Scientist: The target is the bacterial FAD assembly factor SdhE: MDIHNKARIHWACRRGMRELDISIMPFFEHEYDSLSDEEKRIFVRLLQSDDPDLFNWLMNHGKPADAELEQMVRLIQTRNRERGPVAI

The starting antibody Fv, numbered sequentially along each chain, is: VH: QVQLVQSGAEVKKPGSSVKVSCKASGGFASRSAISWVRQAPGQGLEWMGWILPKDGKTNYAQKFQGRVIITADESSNTAYMELNSLKSEDTAVYYCAKGYYHYDVGGELKVSNRFDIWGQGTMVTVSS VL: DIVLTQTPLSLPVSLGDQASISCRSSQSVLDEDGNTYLHWYLQKPGQSPKLLIYKVLNRASGVPDRFSGSGSGTDFTLKISRVEAEDLGVYFCSQVNSGGTGTFGAGTKLELK

Co-folded model of the target and the binder:
């Protein structure tokens, strides 16, 4: 996966579900460039998850079986909480 | 909570066609795919094809190409599977099932065929 | 099409046993997006199939933790740590390839000895 094609990654962040769009897109816009290359690969892999999984994980209704994806979900939640509410 | 409710059982003659409906009670989500899967009596599951209701894109198993038509009507939240030129070996329970799709970072469509929700099944019997 | 071969086709057990069901694919089911689209379903008599495990490892909502999936490449396993009566039925593995074409294995019947 190409972690440097930000236009494609930006497009992949847009899910069409409000709960996801207010979590994933702001994280990408504000935090992605500060991630290590390995963290970027994990984020891009997380985007390949189905919408109900992303929703449930980000809303704390379960967790990924994959430890790297779990850590990325927690990172998204932490950075979003520290940055505060966003408007879409 | 989405539920898939299918039309009732059908008895058909060889050479005829059948059209089974599948209504999504909560409507189609934006990233949903509807698959059709059949099961002949005492046999396993056989994937027939899917539709992406939002944009009408379909994909059919090679075995059914040319005989199956899968459609969807967003206004009624209903998907349809039509199977033509029926033969006795088409006797089966026909299920619709809801899955998901996304576009990967390369822009390729990925349909997961992860079927979280299944319709109740529609028995189609083909006999002379 | 990718052929999925399940073994065994019939698995007699006693309640409380560990059960292990194999699914082998004719070619790798790892997609270029990093996902392995290999899933497991249980069908009880007279019922529609129900999703147990998706993408090799993930339990579907409401599925007990006695169910686990593992494997990679072409070899996949579903394990039940302690079989309960509600677990009896037919287990199917399934996959979808990069072109969006799905197949199922033939099924494994989990039944009492």

Colleague: All structures and effects on binding here come from computation rather than experiment.

Scientist: What comes of VH H to L at position 102, V to Q at 105 and S to Y at 112, with VL D to Y at 33?

Colleague: A predicted loss. Originally, VH H102 hydrogen-bonds to target Q48, and VH V105 lies against target R8. The candidate cannot be placed reliably, so the cause is unclear.

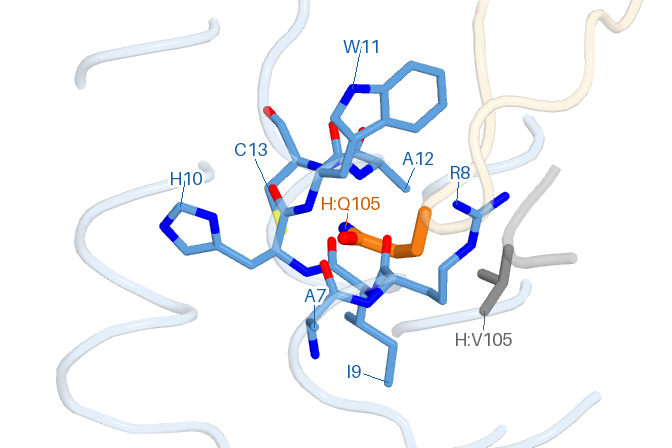
VH V to Q at 105 near target R8 and I9, overlaid on the earlier pose, with the old side chain gray, the new orange and the target blue. Only one of the repeated predictions is pictured each time, with dashes for its possible hydrogen bonds; the discussion ignores those that don't recur across predictions.

Scientist: And VL D to F at 33 alone?

Colleague: It ranks about level. The aspartate only grazes the target, whereas phenylalanine rests against target M1, V44 and Q48. However, VL N35 loses its hydrogen bond to the target Q48 backbone, perhaps offsetting that packing.

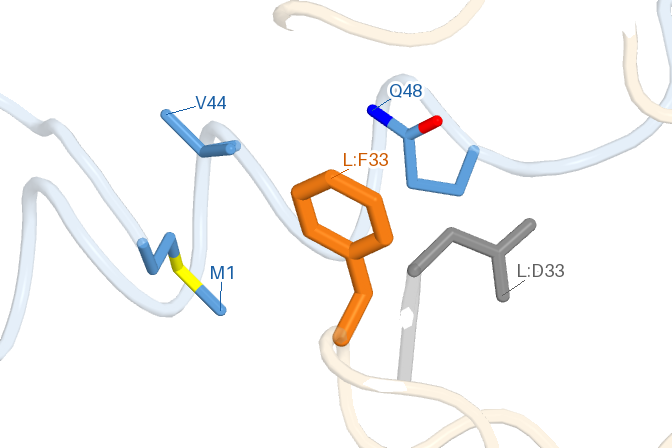
VL D to F at 33, beside target M1, V44 and Q48.

Scientist: Suppose that substitution comes with VL N to V at 35, A to G at 60 and T to R at 101?

Colleague: That ranks better and becomes the reference, the design later candidates build on. VL F33 packs as before, VL V35 replaces the hydrogen bond to target Q48 with packing, and VL K55 gains a salt bridge to target D50. Nonpolar side chains may suit this patch, though VL 60 and 101 could contribute without steady contact.

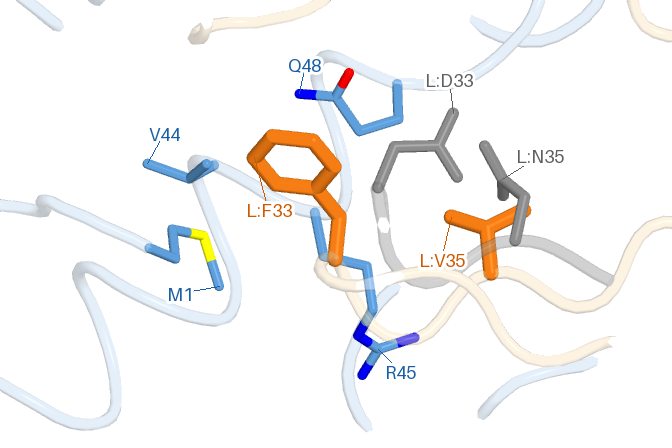
VL D to F at 33 and N to V at 35, with target M1, V44, R45 and Q48.

Scientist: How about VH V to I at 105 and G to Y at 106?

Colleague: A predicted gain, and both carry forward. Isoleucine keeps valine's hydrophobic contacts with target I9 and V44. Where glycine only brushes target R8, tyrosine reaches target D2 and hydrogen-bonds to its backbone. That added reach may help, but neither substitution is isolated.

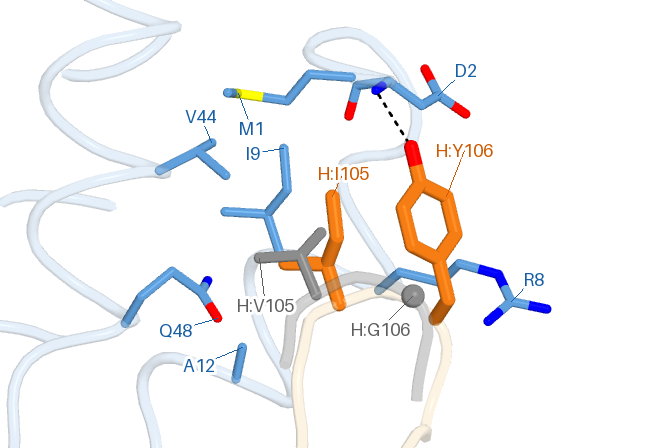
VH V to I at 105 and G to Y at 106, with target D2, R8, I9 and V44.

Scientist: VH G to S at 99 and R to K at 114?

Colleague: The pair is predicted to be helpful and joins the reference. Lysine keeps arginine's salt bridges to target D50 and D53, while VH 99 has no steady contact either way. Elsewhere, VL V35 gains packing against target R45, but VL K55 loses its salt bridge, leaving no clear explanation.

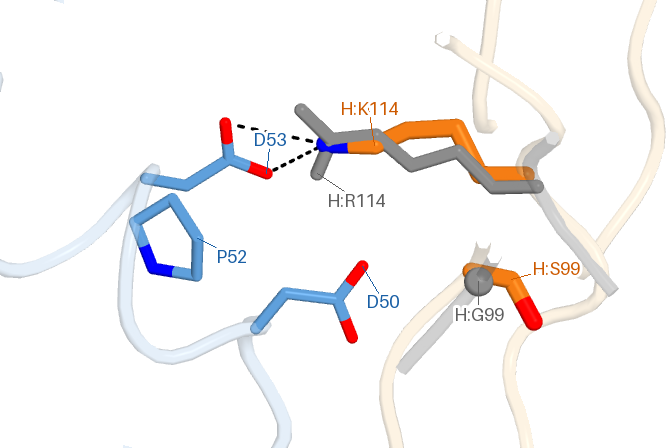
VH R to K at 114 and G to S at 99, with target D50, P52 and D53.

Scientist: What about VH Y to R at 100 and D to T at 104, plus VL F to M at 33 and Y to L at 54?

Colleague: A large predicted loss, with no dependable pose. In the reference, VH Y100 lies against target D50 and P52, and VL Y54 hydrogen-bonds to target D53, which a leucine side chain cannot do. Removing three contacting rings together may be too much.

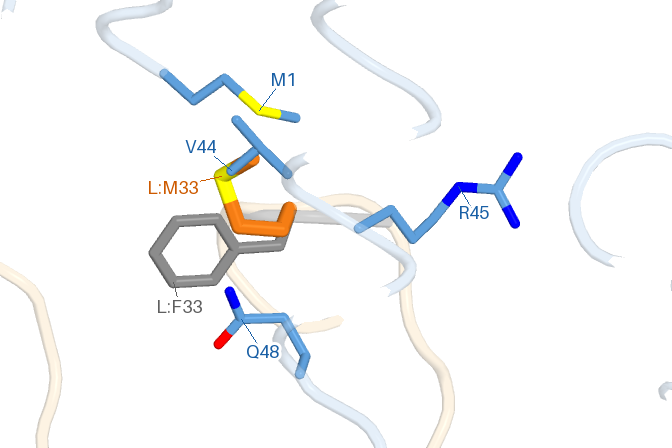
VL F to M at 33, overlaid on the earlier pose near target M1, V44 and Q48.

Scientist: VH Y to W at 106, with VL E to L at 32?

Colleague: It ranks far worse. Tryptophan, bulkier and lacking the hydroxyl, loses target D2 and merely skims R8. Leucine gives up a faint contact with target M1, and VH K114 loses its bridge to target D50. The lost polar bonds plausibly matter.

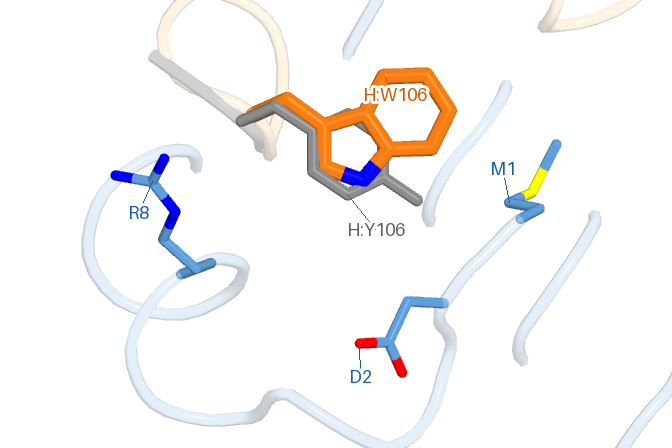
VH Y to W at 106, near target M1, D2 and R8.

Scientist: Take VH Y to A at 103 and I to K at 105, with VL V to A at 35 and Y to N at 37.

Colleague: That is predicted to be very harmful. The reference packs VH Y103 against target W11, and VH I105 against target I9 and V44. The new pose is uncertain, but shrinking three side chains and bringing charge to a hydrophobic patch probably undermines packing.

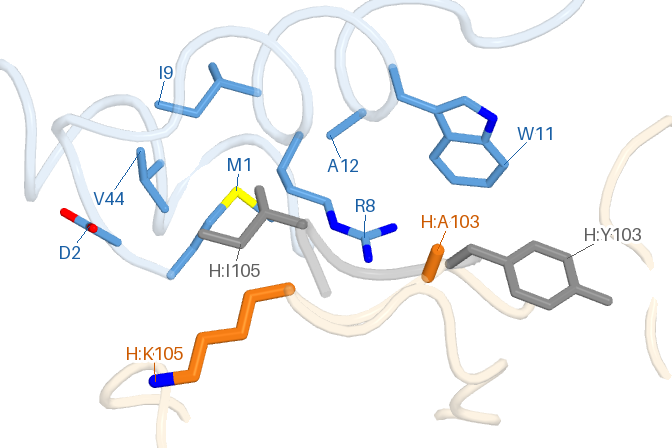
VH I to K at 105 and Y to A at 103, with target I9, W11 and V44.

Scientist: And VH H to Y at 102 with Y to V at 103?

Colleague: This candidate ranks worse. Tyrosine still touches target Q48 but lacks histidine's hydrogen bond, and valine hardly reaches target W11. Either could be responsible.

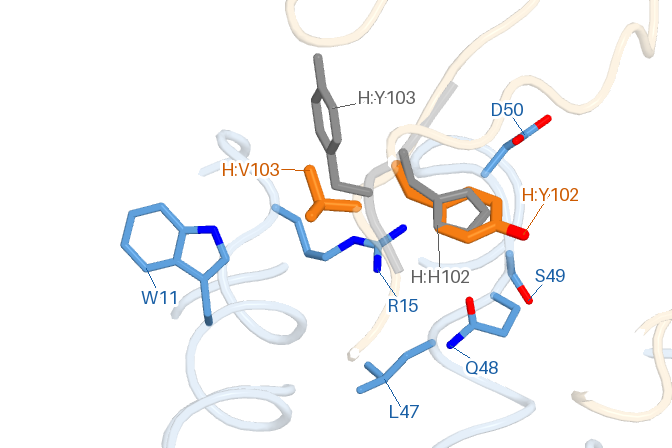
VH H to Y at 102 and Y to V at 103, with target W11 and Q48.

Scientist: What does VL G to S at 100 do?

Colleague: It brings a predicted gain and is kept. Neither residue contacts the target steadily, and VH R31 loses a hydrogen bond to the target R14 backbone, so contacts don't explain it. Serine might restrain the loop.

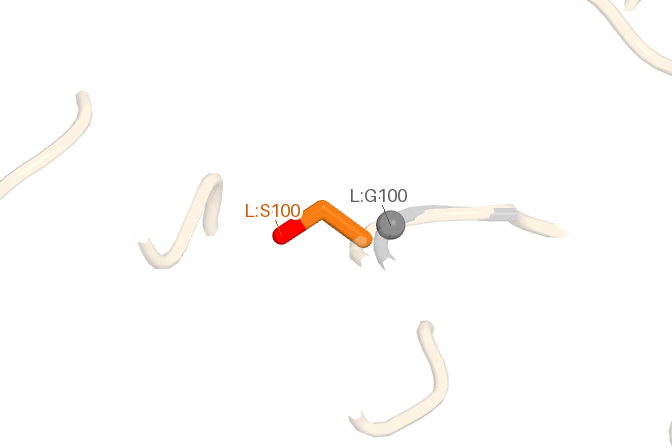
VL G to S at 100, with no target residue close enough to draw.

Scientist: VH Y to Q at 103, Y to N at 106 and G to Y at 107, with VL F to Y at 33?

Colleague: Together they are predicted to be harmless but no improvement, so the reference stands. VH Q103 hydrogen-bonds to target W11 instead of packing, and VH N106 bonds to target R8 instead of D2. VH Y107 now leans on target R8 and W11, possibly compensating for the removed rings. VL Y33 retains phenylalanine's contacts.

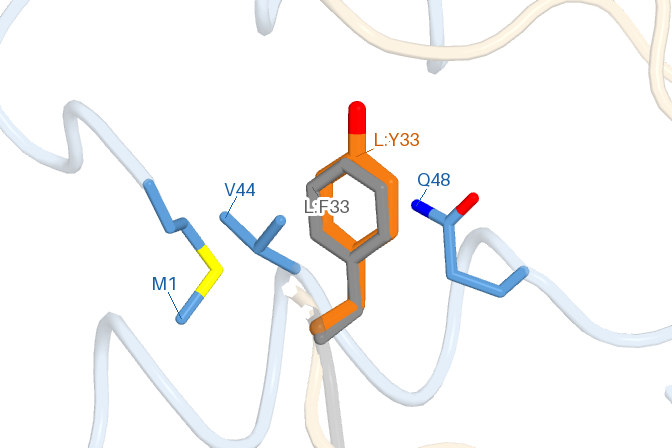
VL F to Y at 33, beside target M1, V44 and Q48.

Scientist: VH K to E at 57 and VL L to S at 57?

Colleague: The ranking hardly moves, and neither is kept. The VH position has no steady contact, and either VL residue only grazes target A65.

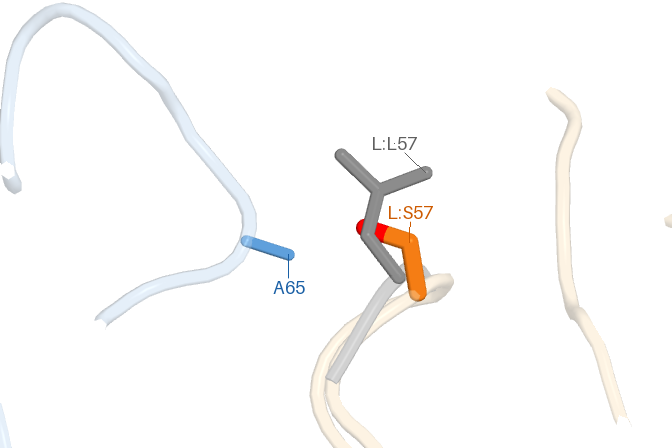
VL L to S at 57, near target A65.

Scientist: What if that VL substitution accompanies VH L to V at 52, D to L at 55 and D to S at 116?

Colleague: Then it ranks better, and all four enter the reference. The VH positions make no steady contact before or after, and VL S57 still just brushes target A65, so the contacts offer no reason.

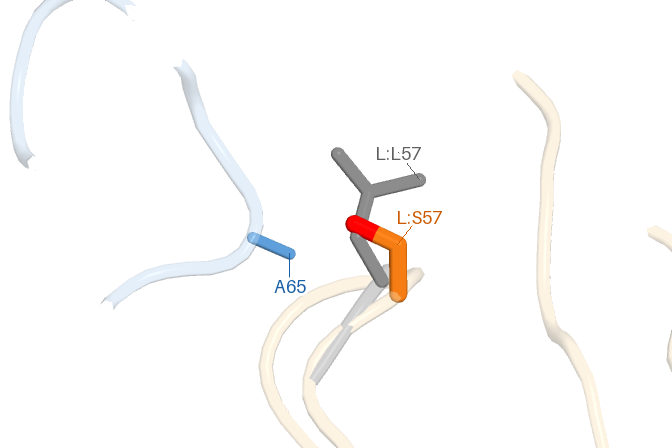
VL L to S at 57, with target A65 alongside.

Scientist: How does VH K to V at 114 fare with VL E to R at 32, F to L at 33 and Y to V at 37?

Colleague: It is a large predicted loss. In the reference, VH K114 forms a salt bridge with target D53, and VL F33 rests against target M1, V44 and Q48, while VL E32 and Y37 make only glancing contact. Losing that lysine's charge and the phenylalanine ring may be costly, but no reliable pose emerges and no substitution is isolated.

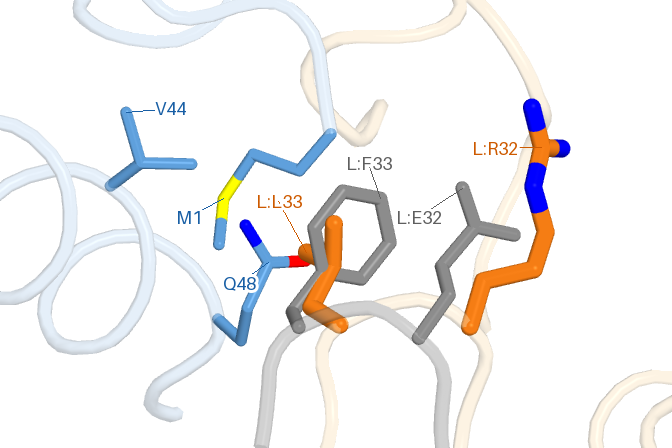
VL F to L at 33 and E to R at 32, overlaid on the earlier pose near target M1, V44 and Q48.

Scientist: And VH I to N at 105?

Colleague: A predicted loss, so isoleucine stays. Asparagine keeps target V44 but loses I9. It hydrogen-bonds to the target D2 backbone, while VH Y106 loses its own bond there. The polar side chain seems to sacrifice hydrophobic packing for no extra bonding.

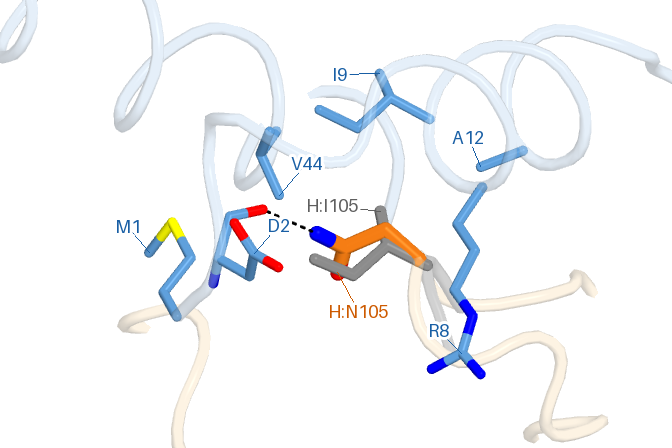
VH I to N at 105, with target D2, I9 and V44.

Scientist: Which design is best overall?

Colleague: The reference that carries VH V52, L55 and S116 with VL S57. It ranks far better than the start, with a confidently predicted interface: VH: QVQLVQSGAEVKKPGSSVKVSCKASGGFASRSAISWVRQAPGQGLEWMGWIVPKLGKTNYAQKFQGRVIITADESSNTAYMELNSLKSEDTAVYYCAKSYYHYDIYGELKVSNKFSIWGQGTMVTVSS VL: DIVLTQTPLSLPVSLGDQASISCRSSQSVLDEFGVTYLHWYLQKPGQSPKLLIYKVSNRGSGVPDRFSGSGSGTDFTLKISRVEAEDLGVYFCSQVNSGSRGTFGAGTKLELK

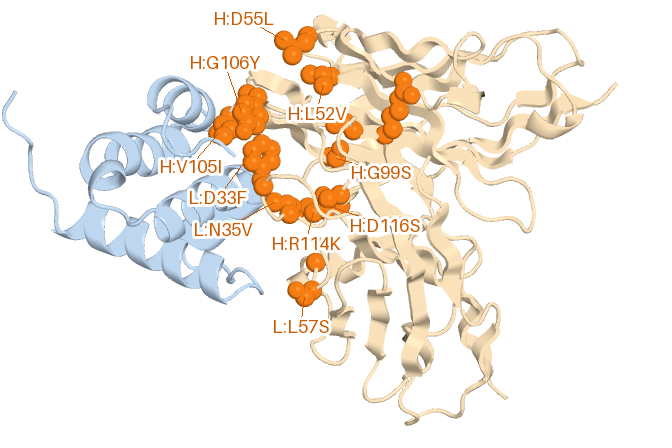
The whole final complex, target pale blue and binder pale orange, with side chains that differ from the start as orange spheres.

Scientist: So what does this target want from a binder?

Colleague: The predictions favor nonpolar packing: VH I105 against target I9 and V44, a ring at VL 33 against target M1, V44 and Q48, VL V35 against target R45 and Q48, and VH Y100 against target D50 and P52. Around that, they favor a positive charge at VH 114 and a hydrogen bond from VL Y54 for target D53, plus hydrogen bonds from VH H102 to target Q48 and from VH Y106 to the target D2 backbone.

They disfavor a polar residue at VH 105. Less certainly, because those substitutions come in groups, they also disfavor tryptophan at VH 106, replacing VH H102, losing the charge at VH 114, and removing contacting rings without compensation.